A tyrosine on a loop of RipA, an HTH-type transcriptional regulator from Actinomycetes, offers its ring to several side chains of a 69-residue minibinder. All structures and binding outcomes here are computed estimates, and none has been measured.

The target sequence: MLRPPGAAAPSDVPAHRRVVPEGFLLTTRALGYRYLDDSDGCREEEHRHDEHTVLWPERGIADVRVSGRTWRLALGQGLWVPAGTPHAADRDANSTLWASYILSEAWPREVGSVGPVVVNAALRHLLIHLAATAMPREQRLRAQAVCMDLVTAETRPTVQLPLPRDPRIASIAAAIMRDPADDRSIEQWAALTAQSARTIARGFRAETGLTFSQWRTAARLARAAQLLDEGLPVGVVARRVGYATNSAFTAAFKRVMRETPREFAPSGTS

The starting binder: MKRFKSLEEFADYIFDDFAEKYRKYDPGEREYLFSQYAEDFEDILSQARKKGEEEKYLELYEKFLKRLE

Folding the sequences together gives this model.
């Protein structure tokens, strides 16, 4: 009789067994739904798998934490997480995040490091189809091999956003990630969180390697890059991420991304 | 995004979705199907444990398993 998965062992974190079933190369599934309570948008605990993992949103924006950094993903993007790499995905009520697990022995190319990959419509629809549809094993294996061929590195620059771990600093970072246009000063945050401005400043530096101002700029530009990929006009993006003028936005974006927002945006969608 | 009023409503949704697919898969493919849901089943039981309702959801899970026989 099949036992419920996840029945707690008394000692330690349960030994993770193969996610990809015996005889298959790849499995794909949507990561959980949420029910209404105060844990909407809750943080996932860090875990690891023996398989390689591609995390990719079907709808909305997803944040994936790897080694204290946050990767913000939008439609068409995924994150490659090599076998054995600790990671956690944060999901909110307005997003749908998928995980595709690839048997490490089946991967046909260099493994590489954590990094962005392209999950375009062709790959996305094939992965969803395989997850939802019964088919003969040999047909499934051929389609899984094609999926692995379709996973390709994203070559456009991305903004890596180091995520603070200290809850007092993390709460401020989370608020800014939810609303990148938030322009409250460090003094205003100090008042709201019952901390000194010096404590917040030291916390951001110690936890992220960035000043508060630098960290907020990185968060704004990470969101801006995603919005540009979605085809939003430069002026709309600039306002949504907290810049009063297109010229200020363009200068900040170019300084960090090494190209203008117009140059960054996909040529077929702007 | 699909939102549920309670953990029980969420669990019923996941169990029904799995059961609906289960009979469409050849016996040799059913392990593959189970792998698609294993973490959801684990998450449901984990959340039930946090709420002090683990026995309730283990009974629901066992009733669900009998529906597949």
């Amino acid at each position: 009789m099949l036992r419920p998965p996840g029945a707690a062992a008394p000692s330690d974190v349960p030994a993770h067994r193969r996610v990809v079933p015996e005889g298959f190369l790849l499995t794909t599934r949507a990561l959980g739904y949420r029910y209404l309570d105060d844990s909407d948008g809750c943080r996932e605990e860090e875990h690891r798998h023996d398989e390689h993992t591609v995390l990719w949103p079907e709808r909305g924006i997803a944040d994936v934490r790897v080694s204290g950094r946050t990767w913000r993903l939008a439609l068409g993007q995924g994150l490659w997480v090599p076998a054995g790499t600790p990671h956690a995905a944060d999901r909110d009520a307005n997003s749908t995040l998928w995980a595709s697990y690839i048997l490490s022995e089946a991967w046909p190319r260099e493994v590489g490091s954590v990094g962005p990959v392209v999950v375009n419509a062709a790959l996305r629809h094939l992965l969803i189809h395989l997850a939802a549809t019964a088919m003969p094993r040999e047909q499934r294996l051929r389609a899984q091999a094609v999926c692995m061929d379709l996973v390709t590195a994203e070559t456009r620059p991305t903004v890596q956003l180091p995520l603070p771990r200290d809850p007092r600093i993390a709460s401020i970072a989370a608020a800014i990630m939810r609303d990148p246009a938030d322009d409250r000063s460090i003094e205003q945050w100090a008042a709201l969180t019952a901390q000194s401005a010096r404590t917040i400043a030291r916390g951001f530096r110690a936890e992220t390697g960035l000043t508060f101002s630098q960290w907020r700029t990185a968060a704004r530009l990470a969101r801006a890059a995603q919005l540009l990929d979605e085809g939003l006009p430069v002026g709309v993006v600039a306002r949504r991420v907290g810049y009063a003028t297109n010229s200020a936005f363009t200068a900040a974006f170019k300084r960090v991304m090494r190209e203008t927002p117009r140059e960054f945006a996909p040529s077929g969608t702007s | 995004m699909k939102r549920f009023k309670s953990l029980e409503e969420f669990a019923d949704y996941i169990f029904d979705d799995f059961a609906e697919k289960y009979r469409k898969y050849d016996p040799g493919e059913r392990e593959y199907l189970f792998s698609q849901y294993a973490e959801d089943f684990e998450d449901i039981l984990s959340q039930a444990r946090k709420k002090g309702e683990e026995e309730k959801y283990l009974e629901l899970y066992e009733k669900f398993l009998k529906r597949l026989e």

The binder's N-terminal loop and first helix meet that tyrosine, target Tyr33, while its second helix runs past target Pro21, Phe24 and Arg29. Each variant is built from the working design, the best so far, and compared with it. Mutations always refer to the binder.

## Variant 1

Problem: Is p.Glu29Met/p.Phe34Leu/p.Gln36Met/p.Ser46Ala predicted to impair binding?

Solution: Yes, predicted binding is impaired. All four positions lie in helix 2. Methionine cannot reproduce Glu29's salt bridge to target Arg140 and is a poor substitute for Gln36's hydrogen bonds to target Thr27 and Thr28. The variant has no reliable placement, so the cause remains uncertain.

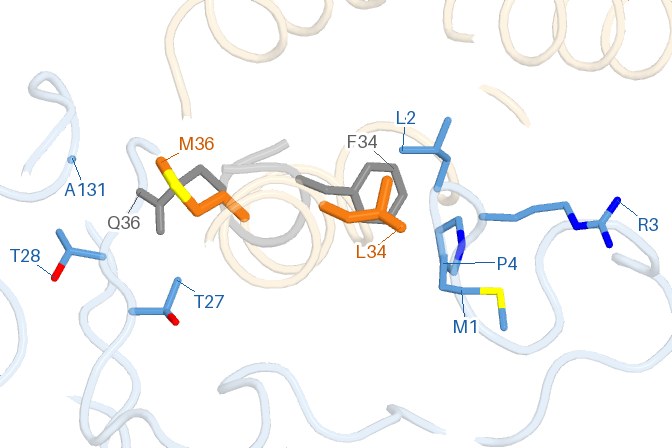
Mutations p.Gln36Met/p.Phe34Leu near target Pro4, Thr27 and Thr28, with old side chains gray, new ones orange and target residues blue. Each close-up shows one of several predicted models, with close polar atoms joined by dashes; the discussion ignores those that don't recur across predictions.

## Variant 2

Problem: Would you expect p.Ser6Val/p.Gln36Asp/p.Tyr61Leu to loosen the binder's hold?

Solution: Yes, the predicted hold loosens greatly, and the pose is unresolved. Ser6 and Tyr61 only graze the target, making Gln36 the natural suspect: aspartate is shorter and lacks its hydrogen-bond donor.

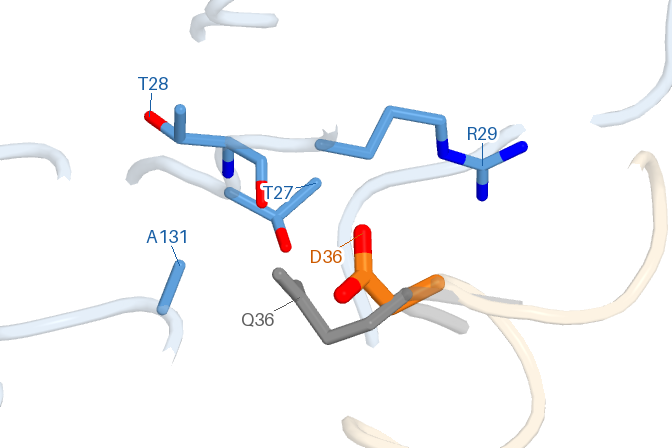
Mutation p.Gln36Asp beside target Thr27, Thr28, Arg29 and Ala131.

## Variant 3

Problem: What is the predicted verdict on p.Met1Lys/p.Phe10Met/p.Ile14Phe/p.Glu29Met: tighter, looser or the same?

Solution: Much tighter in the prediction, so this becomes the working design. In helix 1, Met10 reaches target Arg34 and Tyr35 as well as Tyr33, and Phe14 keeps contact with Tyr33. Met29 gives up the salt bridge and lies against target Phe24 and Arg137, while Lys1 loses the contacts with target Ala93 to Ser95.

The pose shifts: binder Lys2 pairs backbones with target Arg34, and binder Gln36 trades target Thr27 for the backbone of Ala131. Broader contact along the tyrosine loop may explain the gain, though no mutation is isolated. Met29 also appeared in variant 1, so its company matters.

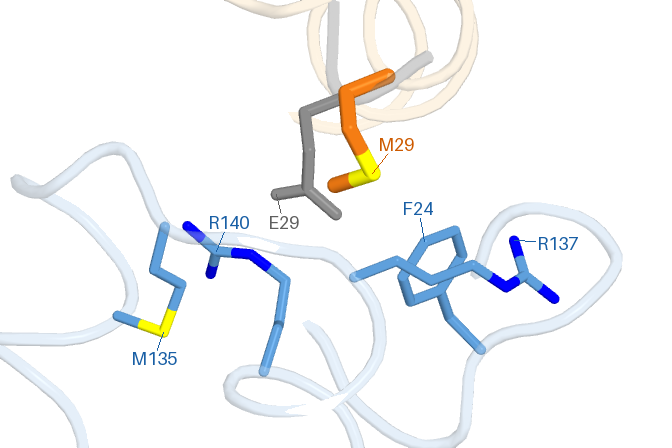
Mutation p.Glu29Met among target Phe24, Met135, Arg137 and Arg140.

## Variant 4

Problem: What is the predicted net effect of p.Tyr32Phe/p.Asp43Leu/p.Gln47Glu?

Solution: A large predicted loss, with no dependable pose. Each mutation removes polar chemistry that helix 2 uses: Tyr32's hydroxyl, with its hydrogen bond to target Arg140; Asp43's charge, paired with target Arg29; and Gln47's amide, bonded to the backbone of target Tyr33 and Tyr35. Any of these could matter.

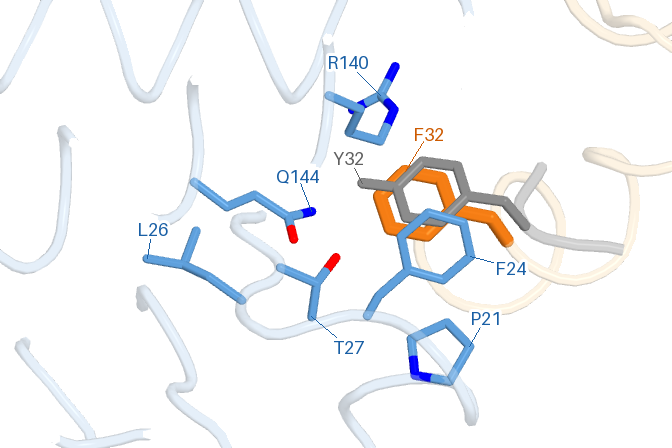
Mutation p.Tyr32Phe among target Pro21, Phe24, Arg140 and Gln144.

## Variant 5

Problem: Would p.Tyr32Glu/p.Phe34Leu/p.Glu62Thr strengthen the modelled grip?

Solution: No, the modelled grip weakens sharply. Glu32 finds a salt bridge to target Arg137 but loses the tyrosine's contacts with target Pro21 and Arg140. Leu34 lets go of target Leu2 and Pro4, and Thr62, in helix 3, drops a salt bridge to target Arg3. Binder Gln36 and Asp43 also lose their polar links. One new charge pair apparently cannot repay all this.

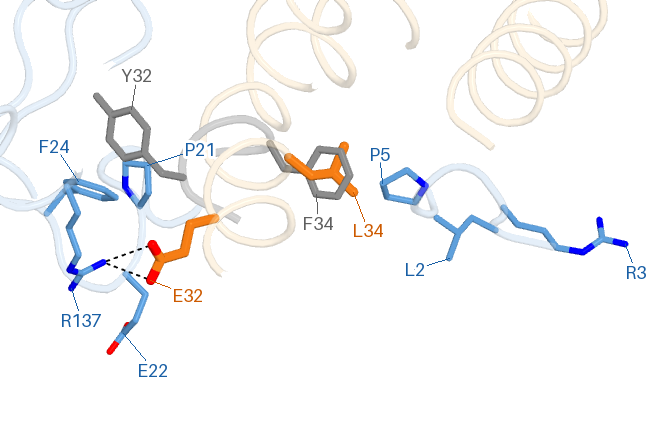
Mutations p.Tyr32Glu/p.Phe34Leu with target Leu2, Pro21, Phe24 and Arg137.

## Variant 6

Problem: Is the p.Lys1Arg/p.Leu7Val/p.Lys21Arg variant expected to bind worse?

Solution: Yes, it is predicted to be far worse, and its position is uncertain. In helix 1, Leu7 rests on target Tyr35 and Lys21 on target Ala132. Valine is shorter and less suited to a helix, but the contacts hardly explain so large a loss from such conservative mutations.

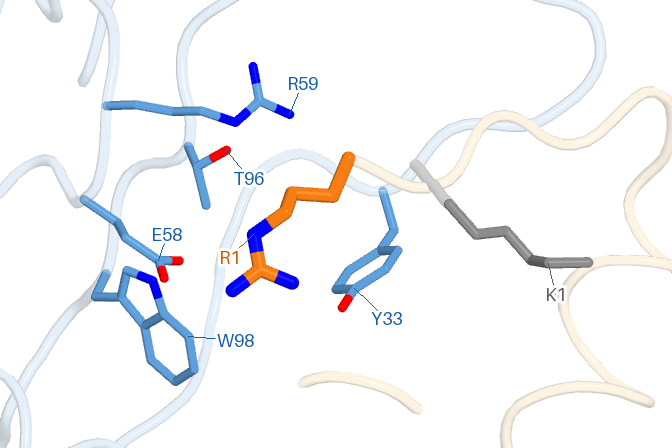
Mutation p.Lys1Arg, laid onto the earlier pose, near target Tyr33, Thr96 and Trp98.

## Variant 7

Problem: Does p.Phe4Asn/p.Leu7Met/p.Glu39Thr/p.Glu42Gln impair predicted binding?

Solution: Yes, the predicted impairment is severe, and no convincing complex emerges. Phe4, in the N-terminal loop, touches both target Tyr33 and Tyr35, and asparagine has no ring to offer them. Threonine also cannot keep the salt bridge from helix 2's Glu39 to target Arg17. Both losses plausibly contribute.

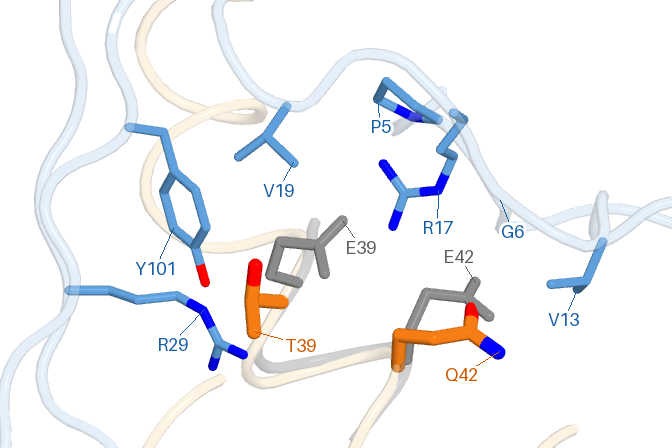
Mutations p.Glu39Thr/p.Glu42Gln, laid onto the earlier pose, near target Arg17, Val19 and Arg29.

## Variant 8

Problem: Would you expect p.Glu42Ser/p.Lys51Phe/p.Glu53Ile to loosen the hold?

Solution: Yes, the computed hold is much looser, with the pose in doubt. Lys51, in helix 2, lies against target Tyr35 and Leu36, neighbours that could suit a ring, and Glu42 makes only glancing contact. The clearest chemical cost is in helix 3, where isoleucine cannot make Glu53's hydrogen bond to target Tyr35.

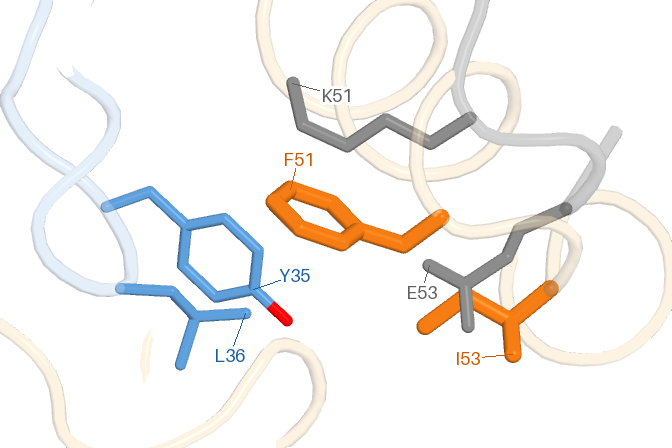
Mutations p.Lys51Phe/p.Glu53Ile beside target Tyr35 and Leu36.

## Variant 9

Problem: Is p.Gln36Ile/p.Glu39Met/p.Phe41Val/p.Glu53Asp predicted to bind more tightly, more loosely or the same?

Solution: More loosely, by prediction. Ile36 loses the hydrogen bond to target Ala131. Met39 keeps contact with target Val19 and Arg29 and adds Tyr101, but forfeits the Arg17 salt bridge. Asp53 still bonds to target Tyr35, and Val41 brushes target Pro10. The shifted pose brings binder Asp40 and Ile44 against target Tyr33, yet the added contact seemingly fails to replace the polar links.

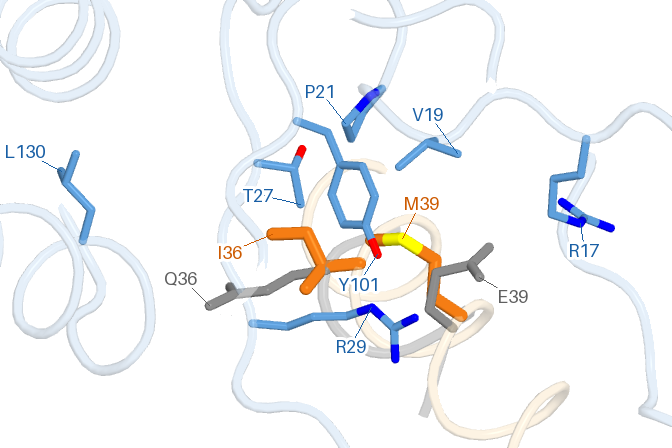
Mutations p.Glu39Met/p.Gln36Ile among target Arg17, Val19, Thr27, Arg29 and Tyr101.

## Variant 10

Problem: What net effect is computed for p.Phe4Tyr/p.Ser35Leu/p.Phe41Trp/p.Leu58Ile?

Solution: A large net loss in predicted binding, without a trustworthy pose. Phe41 and Leu58 have no steady target partner. An added hydroxyl at position 4 may fit poorly by the target's two tyrosines, or leucine may crowd the spot where helix 2's small Ser35 meets target Pro21.

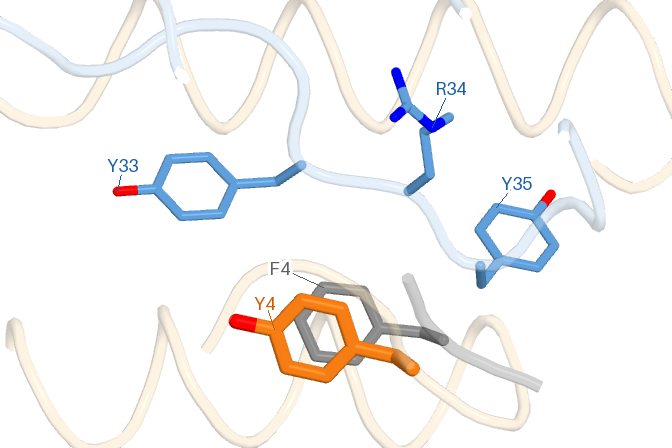
Mutation p.Phe4Tyr beside target Tyr33, Arg34 and Tyr35.

## Variant 11

Problem: Would p.Lys5Arg/p.Tyr22Phe/p.Glu42Gln strengthen the predicted grip?

Solution: No, the predicted grip weakens greatly, and the binder cannot be placed with confidence. Lys5, in the N-terminal loop, and Glu42 only skim the target, while Tyr22 in helix 1 makes no lasting contact. The contacts do not explain this result.

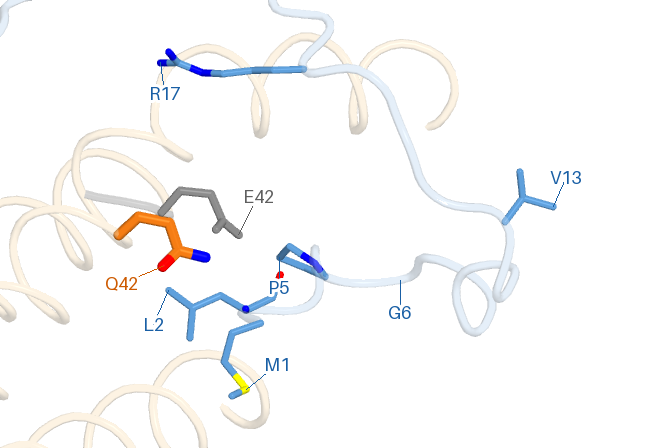
Mutation p.Glu42Gln near target Pro5, Gly6 and Arg17.

## Variant 12

Problem: Is the p.Lys1Arg/p.Tyr25Thr/p.Glu62His variant going to bind worse in the model?

Solution: Yes, far worse in the model, which settles on no clear pose. Tyr25, in the loop after helix 1, leans on target Ala134, and threonine has much less reach. Histidine removes the negative charge that Glu62 presents to target Arg3. Either could contribute.

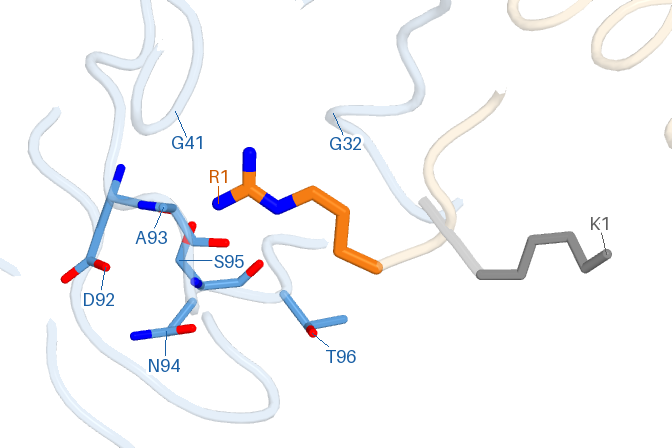
Mutation p.Lys1Arg, laid onto the earlier pose, near target Gly32, Ala93 and Thr96.

## Variant 13

Problem: Is p.Lys21Leu/p.Ser35Ala/p.Lys51Phe expected to impair binding?

Solution: No, it improves predicted binding and becomes the working design. Leu21 keeps target Ala132, Ala35 keeps target Pro21, and Phe51 keeps target Tyr35 and Leu36 while adding Asp38. Nonpolar side chains plausibly suit these largely nonpolar partners. Binder Tyr32 also exchanges its hydrogen bond to target Arg140 for bonds to Gln144 and the Leu26 backbone.

Phe51 accompanied a loss in variant 8, which suggests that the other mutations there were responsible.

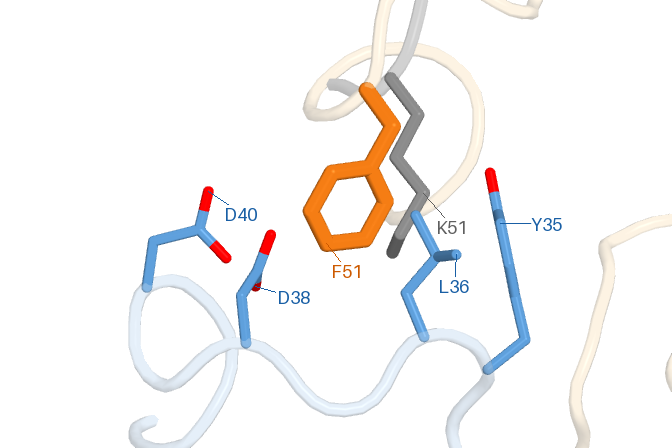
Mutation p.Lys51Phe beside target Tyr35, Leu36 and Asp38.

## Variant 14

Problem: Would you expect p.Lys2Gln/p.Arg3Ile/p.Phe4Lys/p.Gln47Trp to loosen the hold?

Solution: Yes, the predicted hold loosens drastically, leaving no credible pose. Binder Lys2 and Phe4 pair with the target backbone around Arg34, and binder Arg3 forms a salt bridge to target Asp37. Backbone bonds can survive mutation, but this variant removes the supporting ring and salt bridge, along with Gln47's amide. It probably unsettles the whole attachment to the tyrosine loop.

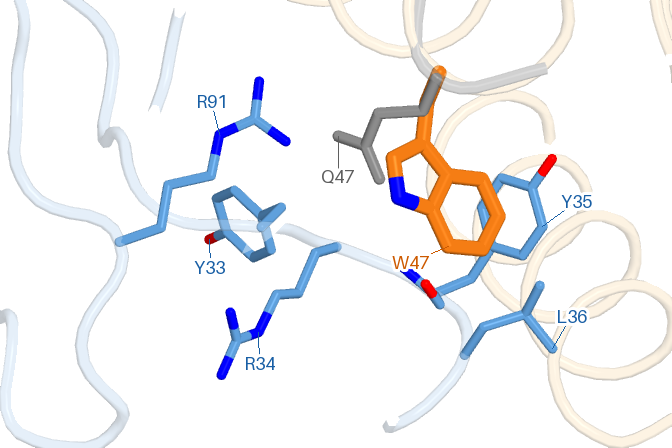
Mutation p.Gln47Trp, laid onto the earlier pose, beside target Tyr33, Arg34 and Tyr35.

## Variant 15

Problem: What is the computed verdict on p.Ser6Asp/p.Glu31Tyr/p.Glu39Asp: tighter, looser or the same?

Solution: Tighter by computation, and all three mutations are carried forward. In helix 2, Glu31 scarcely reached the target, whereas Tyr31 lies against target Pro21 and Phe24 and hydrogen-bonds to Arg137 and the Glu22 backbone. Asp39 loses target Val19 but preserves the Arg17 salt bridge, and Asp6 remains peripheral. The pose shifts, adding contacts with target Thr96 and Thr133. Tyr31 is the likeliest contributor, although it is not tested alone.

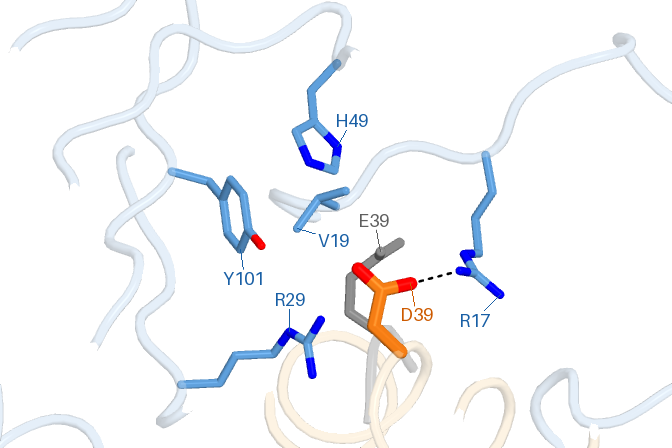
Mutation p.Glu39Asp among target Arg17, Val19 and Arg29.

## Variant 16

Problem: What net effect is predicted for p.Met10Ala/p.Phe34Leu/p.Gln36Met/p.Phe51Lys?

Solution: A heavy predicted loss, with an undetermined pose. Alanine cannot span target Tyr33 to Tyr35 as Met10 does, Met36 lacks the amide that bonds to target Ala131, and Lys51 withdraws a ring from target Tyr35 and Leu36. Phe34 has no steady partner in the working design, so the other three look more consequential.

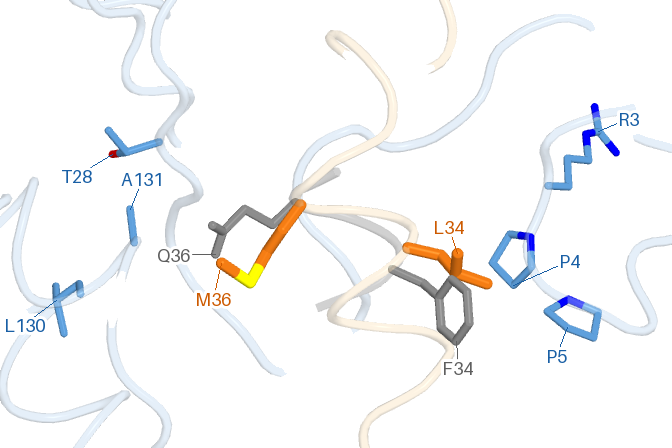
Mutations p.Gln36Met/p.Phe34Leu, laid onto the earlier pose, near target Pro4, Thr28 and Ala131.

## Variant 17

Problem: Would p.Asp39Asn/p.Asp40Ala/p.Leu65Ser strengthen the modelled grip?

Solution: No, the modelled grip is far weaker and the placement unreliable. Asp39 and Asp40 pair with target Arg17 and Arg29, respectively, and both charges disappear. Leu65 makes no steady target contact, though serine there could destabilize helix 3.

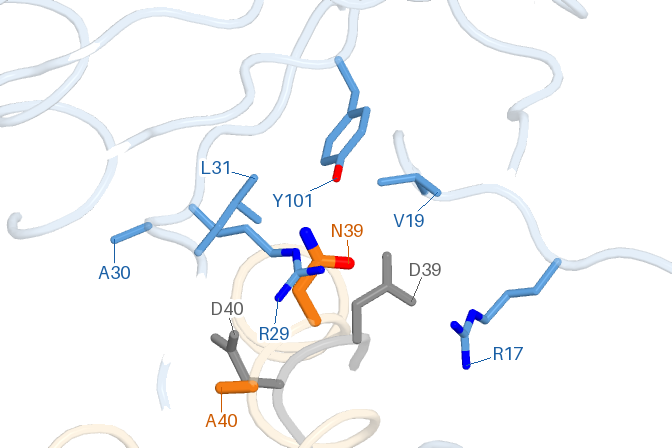
Mutations p.Asp39Asn/p.Asp40Ala, laid onto the earlier pose, near target Arg17, Val19 and Arg29.

## What the target wants

The best design is variant 15, which includes the mutations of variants 3 and 13. It has a confidently modelled interface and is predicted to bind far better than the start.

Its sequence: KKRFKDLEEMADYFFDDFAELYRKYDPGMRYYLFAQYADDFEDILSQARKFGEEEKYLELYEKFLKRLE

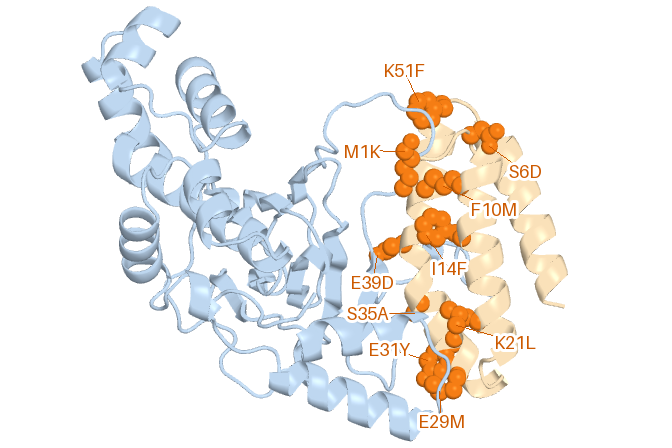
The whole final complex, with the target pale blue, the binder pale orange and side chains that differ from the start as orange spheres.

Because mutations come in groups, preferences at single positions remain inferences. Around target Tyr33 to Leu36, the predictions favor substantial nonpolar side chains: binder Phe4, Leu7, Met10, Phe14 and Phe51. Backbone pairing from binder Lys2 and Phe4 and hydrogen bonds from Gln47 and Glu53 complete this patch.

At target Pro21 and Phe24, they favor binder Tyr31 and Tyr32, which combine ring contact with hydrogen bonding, flanked by Met29 and a small residue at 35. Target Ala131 to Ala134 appears to suit binder Gln36's amide, Leu21 and Tyr25. Target Arg17 and Arg29 call for acidic partners, supplied by binder Asp39, Asp40 and Asp43.

The predictions argue against neutralizing those acids, enlarging position 35, or replacing binder Phe4, Tyr32, Gln36 or Gln47. They favor adding nonpolar contact where these polar links are preserved.